# Reading a Mixed Binding Surface on 5-Formyltetrahydrofolate Cyclo-Ligase

The target is 5-formyltetrahydrofolate cyclo-ligase from Amylolactobacillus, a folate-metabolism enzyme. The surface in question asks several things of a binder at once. K79, R80 and R144 carry positive charge, F140 and Y129 are aromatic, and N143, Q146 and Q82 are polar. A loop from I166 to P172 offers greasy side chains alongside exposed backbone. How can one small protein satisfy all of these neighbors?

The binder is a 93-residue minibinder that meets this surface mostly with β-strands. The structures and the binding effects here are all computed, judged in silico by a model, and none is measured. Each variant is compared with the baseline, the best design so far, and replaces it only if predicted to bind better.

Target sequence: MDKSSFRAEQIIRLEDFFQTAKSRTETDELLVKISQSPIFQSATSVGISLNDDLQLPINQLVRQLRDLGKDVYLARPTKRNQLDFILWPAEINIPKSVAELNQFNDNVVNNRLDLIVAPGMAFSQKGHYRVGVGEGNFDFFLNRYQTKTVGIAYSKMLFEEPEWDISMLDVPVDEIITVG

Starting binder, the first baseline: MIKLEESKGNKYAVAVVDDDEVFLVLAFKDKEEREKIAEFVEKKAKELGVDLESIENERELLGERVYYFVAALKGKNAKKLLEKILKKIFEDQ

## Strand 4 and the loop after it

Does N57H reduce the binder's affinity for the target? No, predicted affinity seems to increase, and by a large margin. Position 57 is on strand 4, where N57 hydrogen-bonds to the target's Q146 and packs against it. H57 still packs against Q146, but also reaches N143, packing there and hydrogen-bonding to its backbone. The likely reason is that histidine's larger ring can serve two polar neighbors while keeping the ability to hydrogen-bond. This is the only mutation in the variant, so the gain belongs to it. H57 joins the baseline.

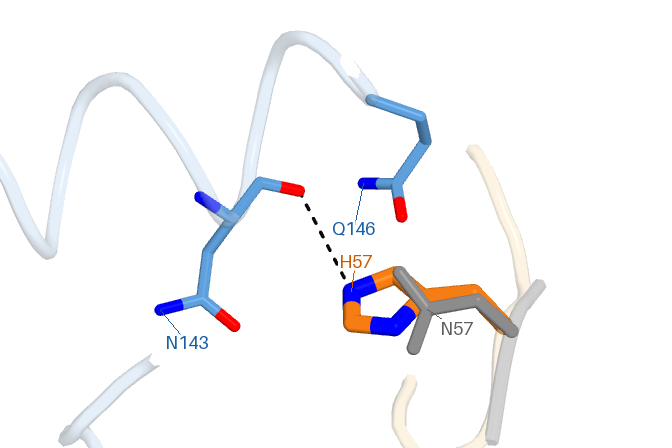
Close-up of N57H near target residues N143 and Q146, with the old side chain gray, the new one orange and the target's residues blue. In every panel, a dashed line is a polar contact in that particular model; some don't hold up in repeat predictions, and the text doesn't count them.

Which better describes the H57N/R59M/L62W variant: a stronger binder than the baseline, or a weaker one? A weaker one, by a large predicted margin. In the baseline, R59 on strand 4 hydrogen-bonds to N143 and to the backbone of M168, L169 and D170, and packs against V171. L62, in the next loop, packs against Y129 and I166, while its own backbone hydrogen-bonds to Y129. The model finds no placement of this variant it trusts, so the new contacts can't be read. One plausible factor is that methionine is uncharged and can't replace arginine's hydrogen bonds, but the three mutations can't be separated.

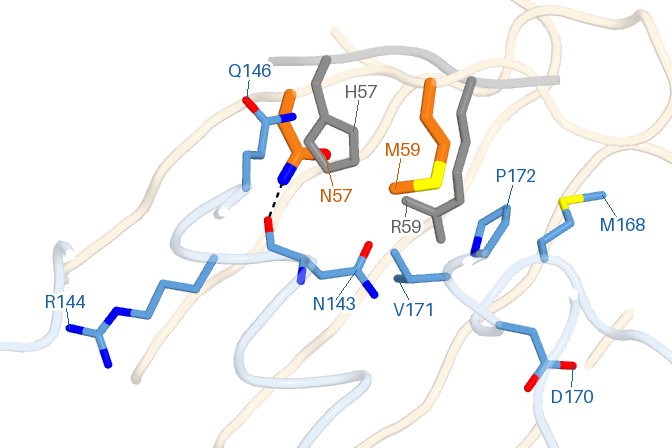
Close-up of H57N and R59M, with target residues including N143, Q146, M168 and D170.

Should A27L/R59I/L62N go into the affinity-maturation round? No; it seems to undermine binding severely, on the model's estimate. A27 is on strand 3, where its small side chain lies against M168. The mutations enlarge that side chain, remove the charge at 59 and put a polar group where L62 meets Y129 and I166. The predicted pose is again unreliable, so none of the three can be singled out. Losing the hydrogen bonds of R59 is a reasonable suspect, since isoleucine can't make them.

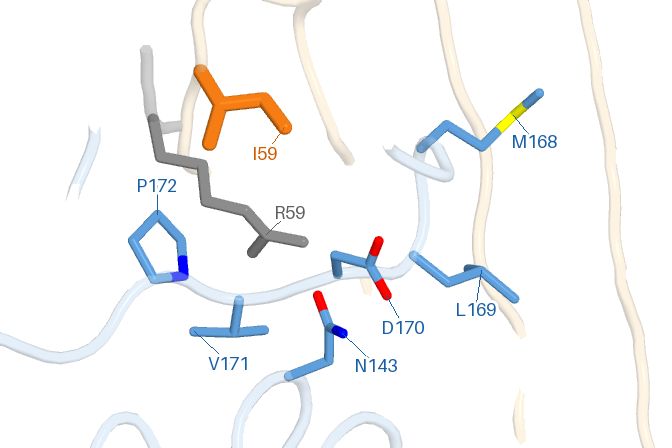
Close-up of R59I, with target residues including N143, M168, L169 and D170.

## Strand 2, facing K79, R80 and F140

Is V16L/D18E/A72L an upgrade over the baseline for binding? Yes, it's a predicted upgrade, a plain one. Positions 16 and 18 are on strand 2. V16 touches R80, N81 and F140; L16 keeps R80 and F140. D18 meets R80, while the longer E18 meets K79 too, keeping a negative charge beside two positive ones. On strand 5, A72 has no steady target contact, and L72 only grazes R80 and R144. Elsewhere, V25 loses its contact with F140. These shifts are small and mixed, so they don't show which mutation matters most. All three join H57 in the baseline.

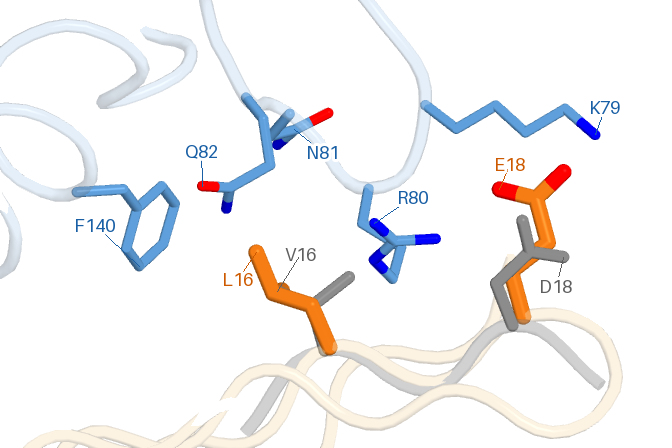
Close-up of V16L and D18E, with target residues including K79, R80 and F140.

Is L16Q/V25I/A27P harmful or helpful? Harmful, apparently, with a large predicted loss. Q16 keeps F140 but loses R80. I25, on strand 3, holds N143 and L169 and adds F140, and P27 still rests against M168. Nearby, F23 loses F140 and K29 loses M168, while K3 gains F140 and V14 gains L169. Swapping a greasy side chain for a polar one beside F140 may contribute, but the contact list alone doesn't account for so large a drop. The baseline keeps L16, V25 and A27.

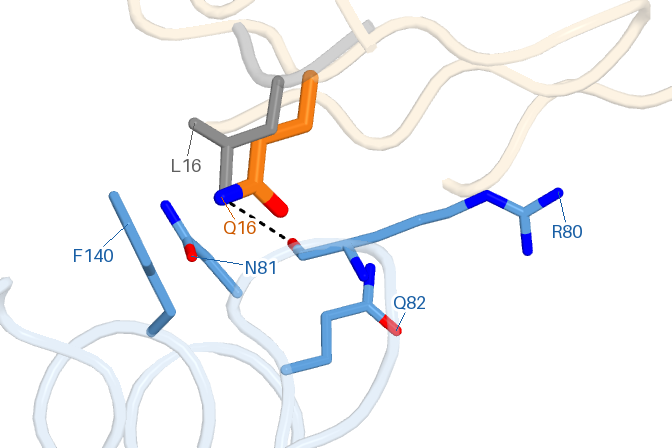
Close-up of L16Q, with target residues including R80 and F140.

Does E18A/D19Q/R59F reduce the binder's affinity for the target? Yes, predicted affinity seems to decrease sharply. A18 loses the contacts with K79 and R80, and Q19, in the loop after strand 2, loses a faint one with K79. F59 packs against V171 and P172 but has none of R59's hydrogen bonds to N143 and the 168–170 backbone. H57 gains a hydrogen bond to N143, while L16 loses R80. The inference is that greasy contact at 59 doesn't repay the lost polar ones, though the variant also gives up negative charge near K79 and R80.

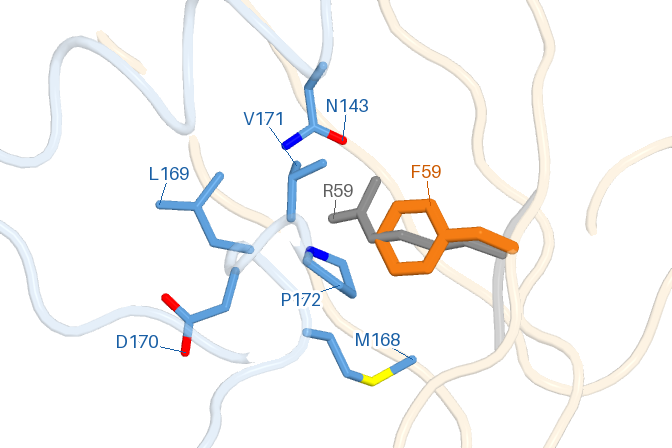
Close-up of R59F, with target residues including N143, M168, V171 and P172.

## Around M168 and Y129

Which better describes the A27R/L62K/Y68L variant: a stronger binder than the baseline, or a weaker one? A weaker one, by a large predicted margin. Y68, on strand 5, packs against M168 and hydrogen-bonds to its backbone; leucine can't make that side-chain bond. The other two mutations place long, positively charged side chains where A27 met M168 and L62 met Y129 and I166. No trustworthy pose emerges, so the blame can't be divided. Charge in greasy surroundings and a lost hydrogen bond are both plausible causes.

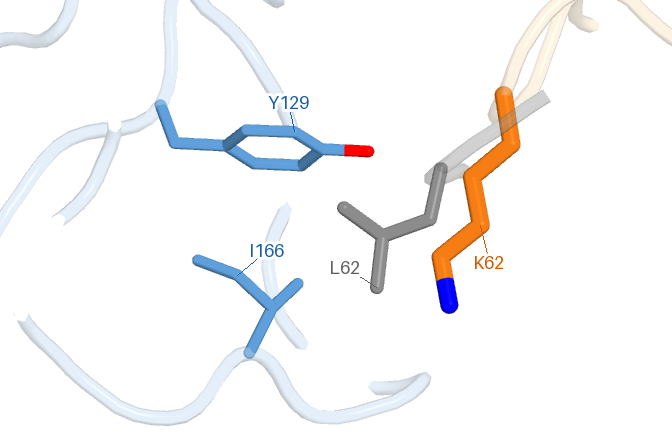
Close-up of L62K near target residues Y129 and I166.

Should A27P go into the affinity-maturation round? No; it seems to undermine binding, a plain predicted loss. P27 still packs against M168, and the only other recorded change is that L16 loses R80. The direct contact therefore doesn't explain the result. Proline lacks the backbone N–H that strands commonly use for hydrogen bonding, so strain within the binder is a possible cause. As a lone mutation, it shows that proline is unwelcome here, and it probably accounts for part of the loss in L16Q/V25I/A27P.

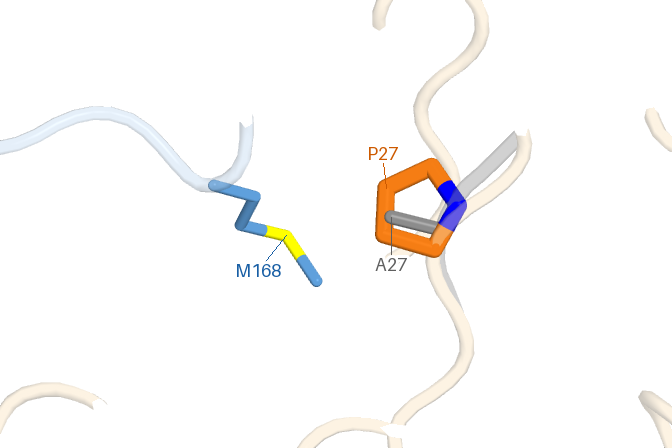
Close-up of A27P near target residue M168.

Is L16I/E18D/L61I an upgrade over the baseline for binding? No, it's a predicted downgrade, a plain one. I16 holds R80 and F140 and adds N81. D18 gives up K79 but forms a salt bridge with R80. L61, on strand 4, packs against Y129, M168 and P172; I61 loses M168 and makes only faint contact with Y129, P172 and nearby loop residues. That weakened packing is the clearest loss, perhaps because isoleucine's shape differs from leucine's, but no single mutation is isolated.

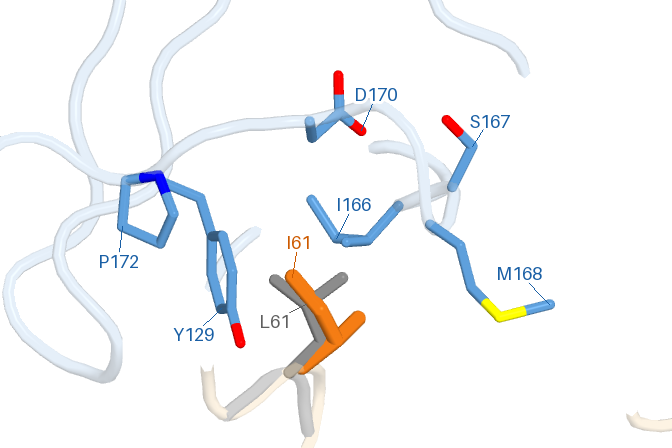
Close-up of L61I, with target residues including Y129, M168 and P172.

## From R80 across to I166

Is L16F/I55V/L62E harmful or helpful? Harmful, apparently, a plain loss by prediction. F16 keeps R80 and F140 and adds N81, and V55 on strand 4 still meets R144. E62 retains the backbone hydrogen bond to Y129 and the packing on I166, but its side chain no longer packs against Y129. L61 also loses Y129, V25 loses N143, and V14 trades F140 for L169; F23 gains R80. A negative charge replacing a greasy side chain at 62 is a likely contributor, though not an isolated one.

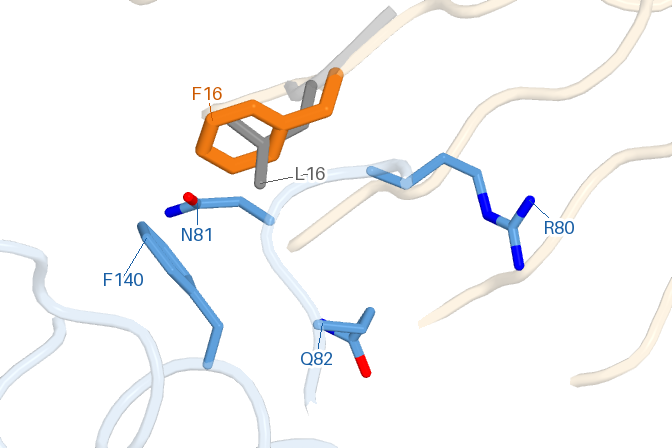
Close-up of L16F, with target residues including R80, N81 and F140.

Does N10L/E21Y/R59L reduce the binder's affinity for the target? Yes, predicted affinity seems to decrease, and greatly. L10, in a loop, loses a slight contact with M168. E21, on strand 3, has a salt bridge with R80; Y21 keeps the packing but, being uncharged, not the bridge. E18 gains a salt bridge with R80 but leaves K79. L59 packs against V171 and P172 without R59's hydrogen bonds. F23 loses Q82, L16 loses R80, and H57 gains a hydrogen bond to N143. The lost polar contacts at 59 and 21 probably matter, in unknown shares.

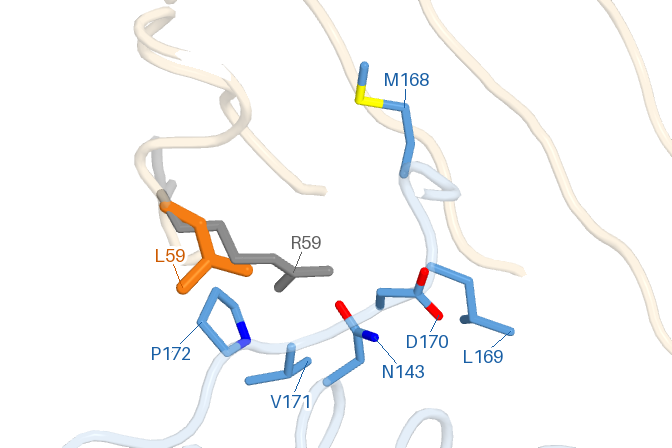
Close-up of R59L, with target residues including N143, M168, V171 and P172.

## Strand 3 and its neighbors, facing F140 and R144

Which better describes the F23W/A27L/E53H variant: a stronger binder than the baseline, or a weaker one? A weaker one, with a large predicted drop. F23, on strand 3, packs against Q82, F140 and R144. E53, on strand 4, forms a salt bridge with R144, which histidine can't replace with a negative charge. The other mutations add bulk at 23 and 27. The model settles on no dependable pose, so crowding and lost charge pairing are both possible causes.

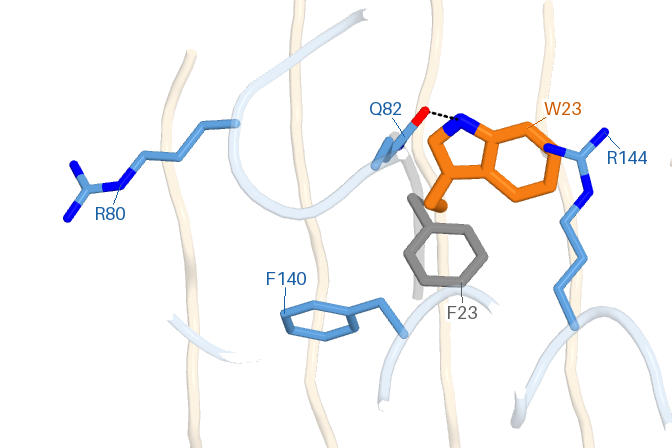
Close-up of F23W, with target residues including Q82, F140 and R144.

Should L16F/F23E/L61P go into the affinity-maturation round? No; it seems to undermine binding heavily, according to the model. F16 drops R80 and F140 for a faint touch on N81. E23 gains a hydrogen bond to Q82 and keeps F140, but loses R144. P61 retains only slight contact with Y129. V14 loses F140, E18 loses K79 and R59 loses its bond to the L169 backbone, while V25 gains F140 and H57 a hydrogen bond to N143. The broad loss of greasy contact is the likeliest reason, shared among the mutations.

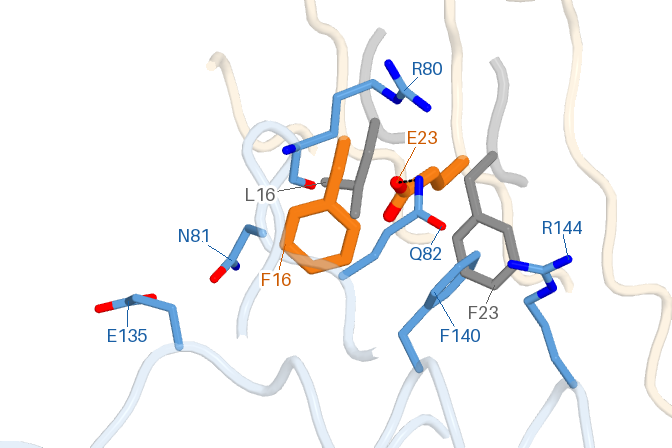
Close-up of L16F and F23E, with target residues including R80, Q82, F140 and R144.

Is Y68E an upgrade over the baseline for binding? No, it's a downgrade, and a large one by prediction. Y68 packs against M168 and hydrogen-bonds to its backbone. With E68 the model has no reliable pose, so the replacement contacts are unknown. The probable reason is that a charged, non-aromatic side chain is a poor substitute for tyrosine beside M168. Here the mutation stands alone, so the loss is its own.

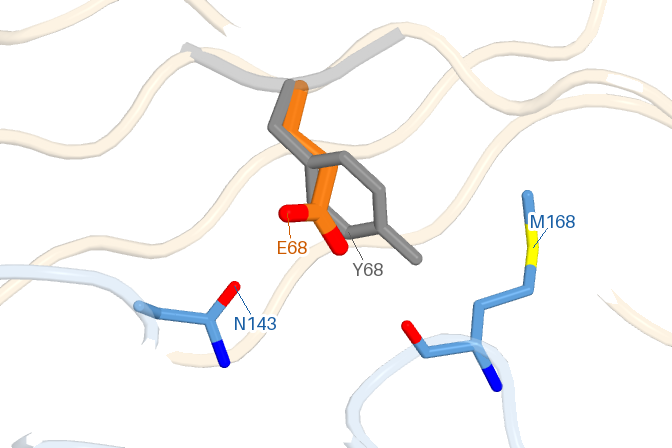
Close-up of Y68E near target residues N143 and M168.

Is E18T harmful or helpful? Neither, apparently; predicted binding is about the same. T18 gives up K79 and keeps only a light touch on R80, and L16 loses R80 as well. Since removing the negative charge costs so little, the contacts of E18 appear dispensable in the model. The baseline keeps E18.

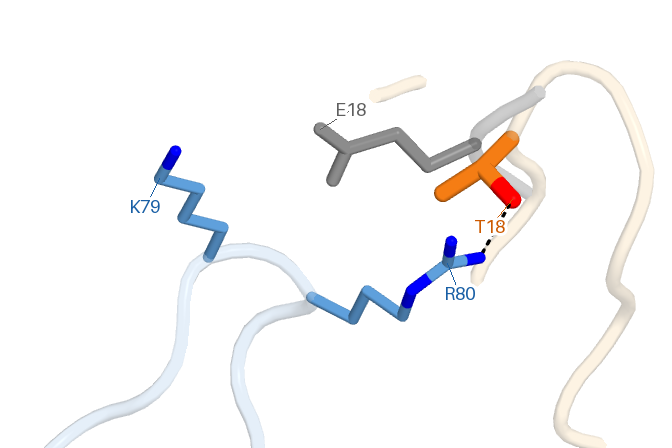
Close-up of E18T near target residues K79 and R80.

Does F23Y reduce the binder's affinity for the target? No, predicted affinity seems steady. Y23 still packs against Q82, F140 and R144, and adds a hydrogen bond to the F140 backbone, while V66 on strand 5 loses M168. Tyrosine preserves the aromatic ring, which may be why it is tolerated; the extra bond brings no clear gain. F23 stays.

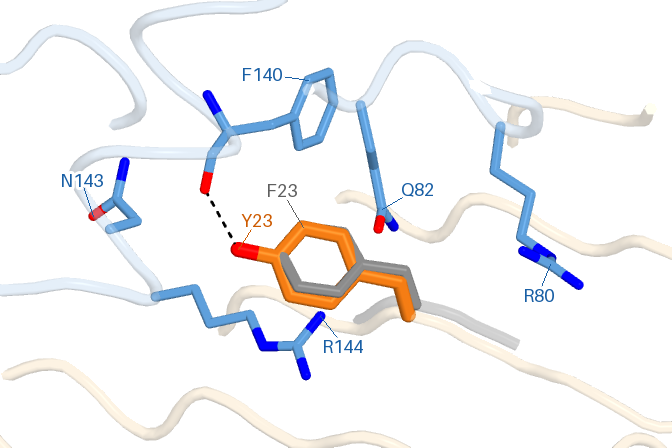
Close-up of F23Y, with target residues including Q82, F140 and R144.

## The whole interface

The overall best design carries N57H, V16L, D18E and A72L, and its predicted binding is far stronger than the starting binder's.

Final binder: MIKLEESKGNKYAVALVEDDEVFLVLAFKDKEEREKIAEFVEKKAKELGVDLESIEHERELLGERVYYFVALLKGKNAKKLLEKILKKIFEDQ

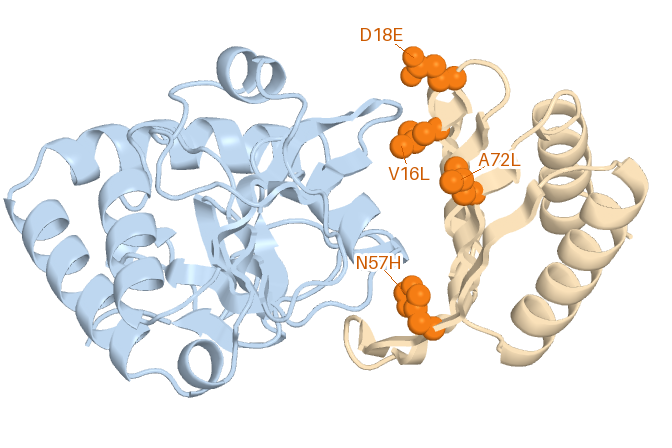
The whole final complex, with the target pale blue, the binder pale orange and the side chains that differ from the start as orange spheres.

## What this target wants from a binder

The predictions favor a polar ring at 57, where histidine reaches both N143 and Q146. They favor tyrosine at 68, which combines packing on M168 with a hydrogen bond to its backbone; glutamate alone is enough to spoil it. At 27 they favor small alanine over proline, while leucine and arginine appear only in weaker combinations.

Arginine at 59 looks important for N143 and the 168–170 backbone. Methionine, isoleucine, phenylalanine and leucine all accompany large losses, but never alone. Leucines at 61 and 62 suit the greasy area around Y129 and I166, with the same caution. At 23, phenylalanine and tyrosine serve about equally well, so an aromatic ring of that size is a sensible choice.

Acids at 21 and 53 match R80 and R144 in charge, though neither is tested by itself. Position 18 is more forgiving, as threonine shows. Leucine at 16 belongs to the best design, but its contacts don't explain why combinations with isoleucine or phenylalanine fare worse.

What to avoid, on these predictions, is giving up the hydrogen bonds at 59 and 68 for greasy contact alone, placing charge against Y129, I166 or M168, or putting proline in the strand at 27. Counting contacts is also a poor guide: several weaker variants gain some.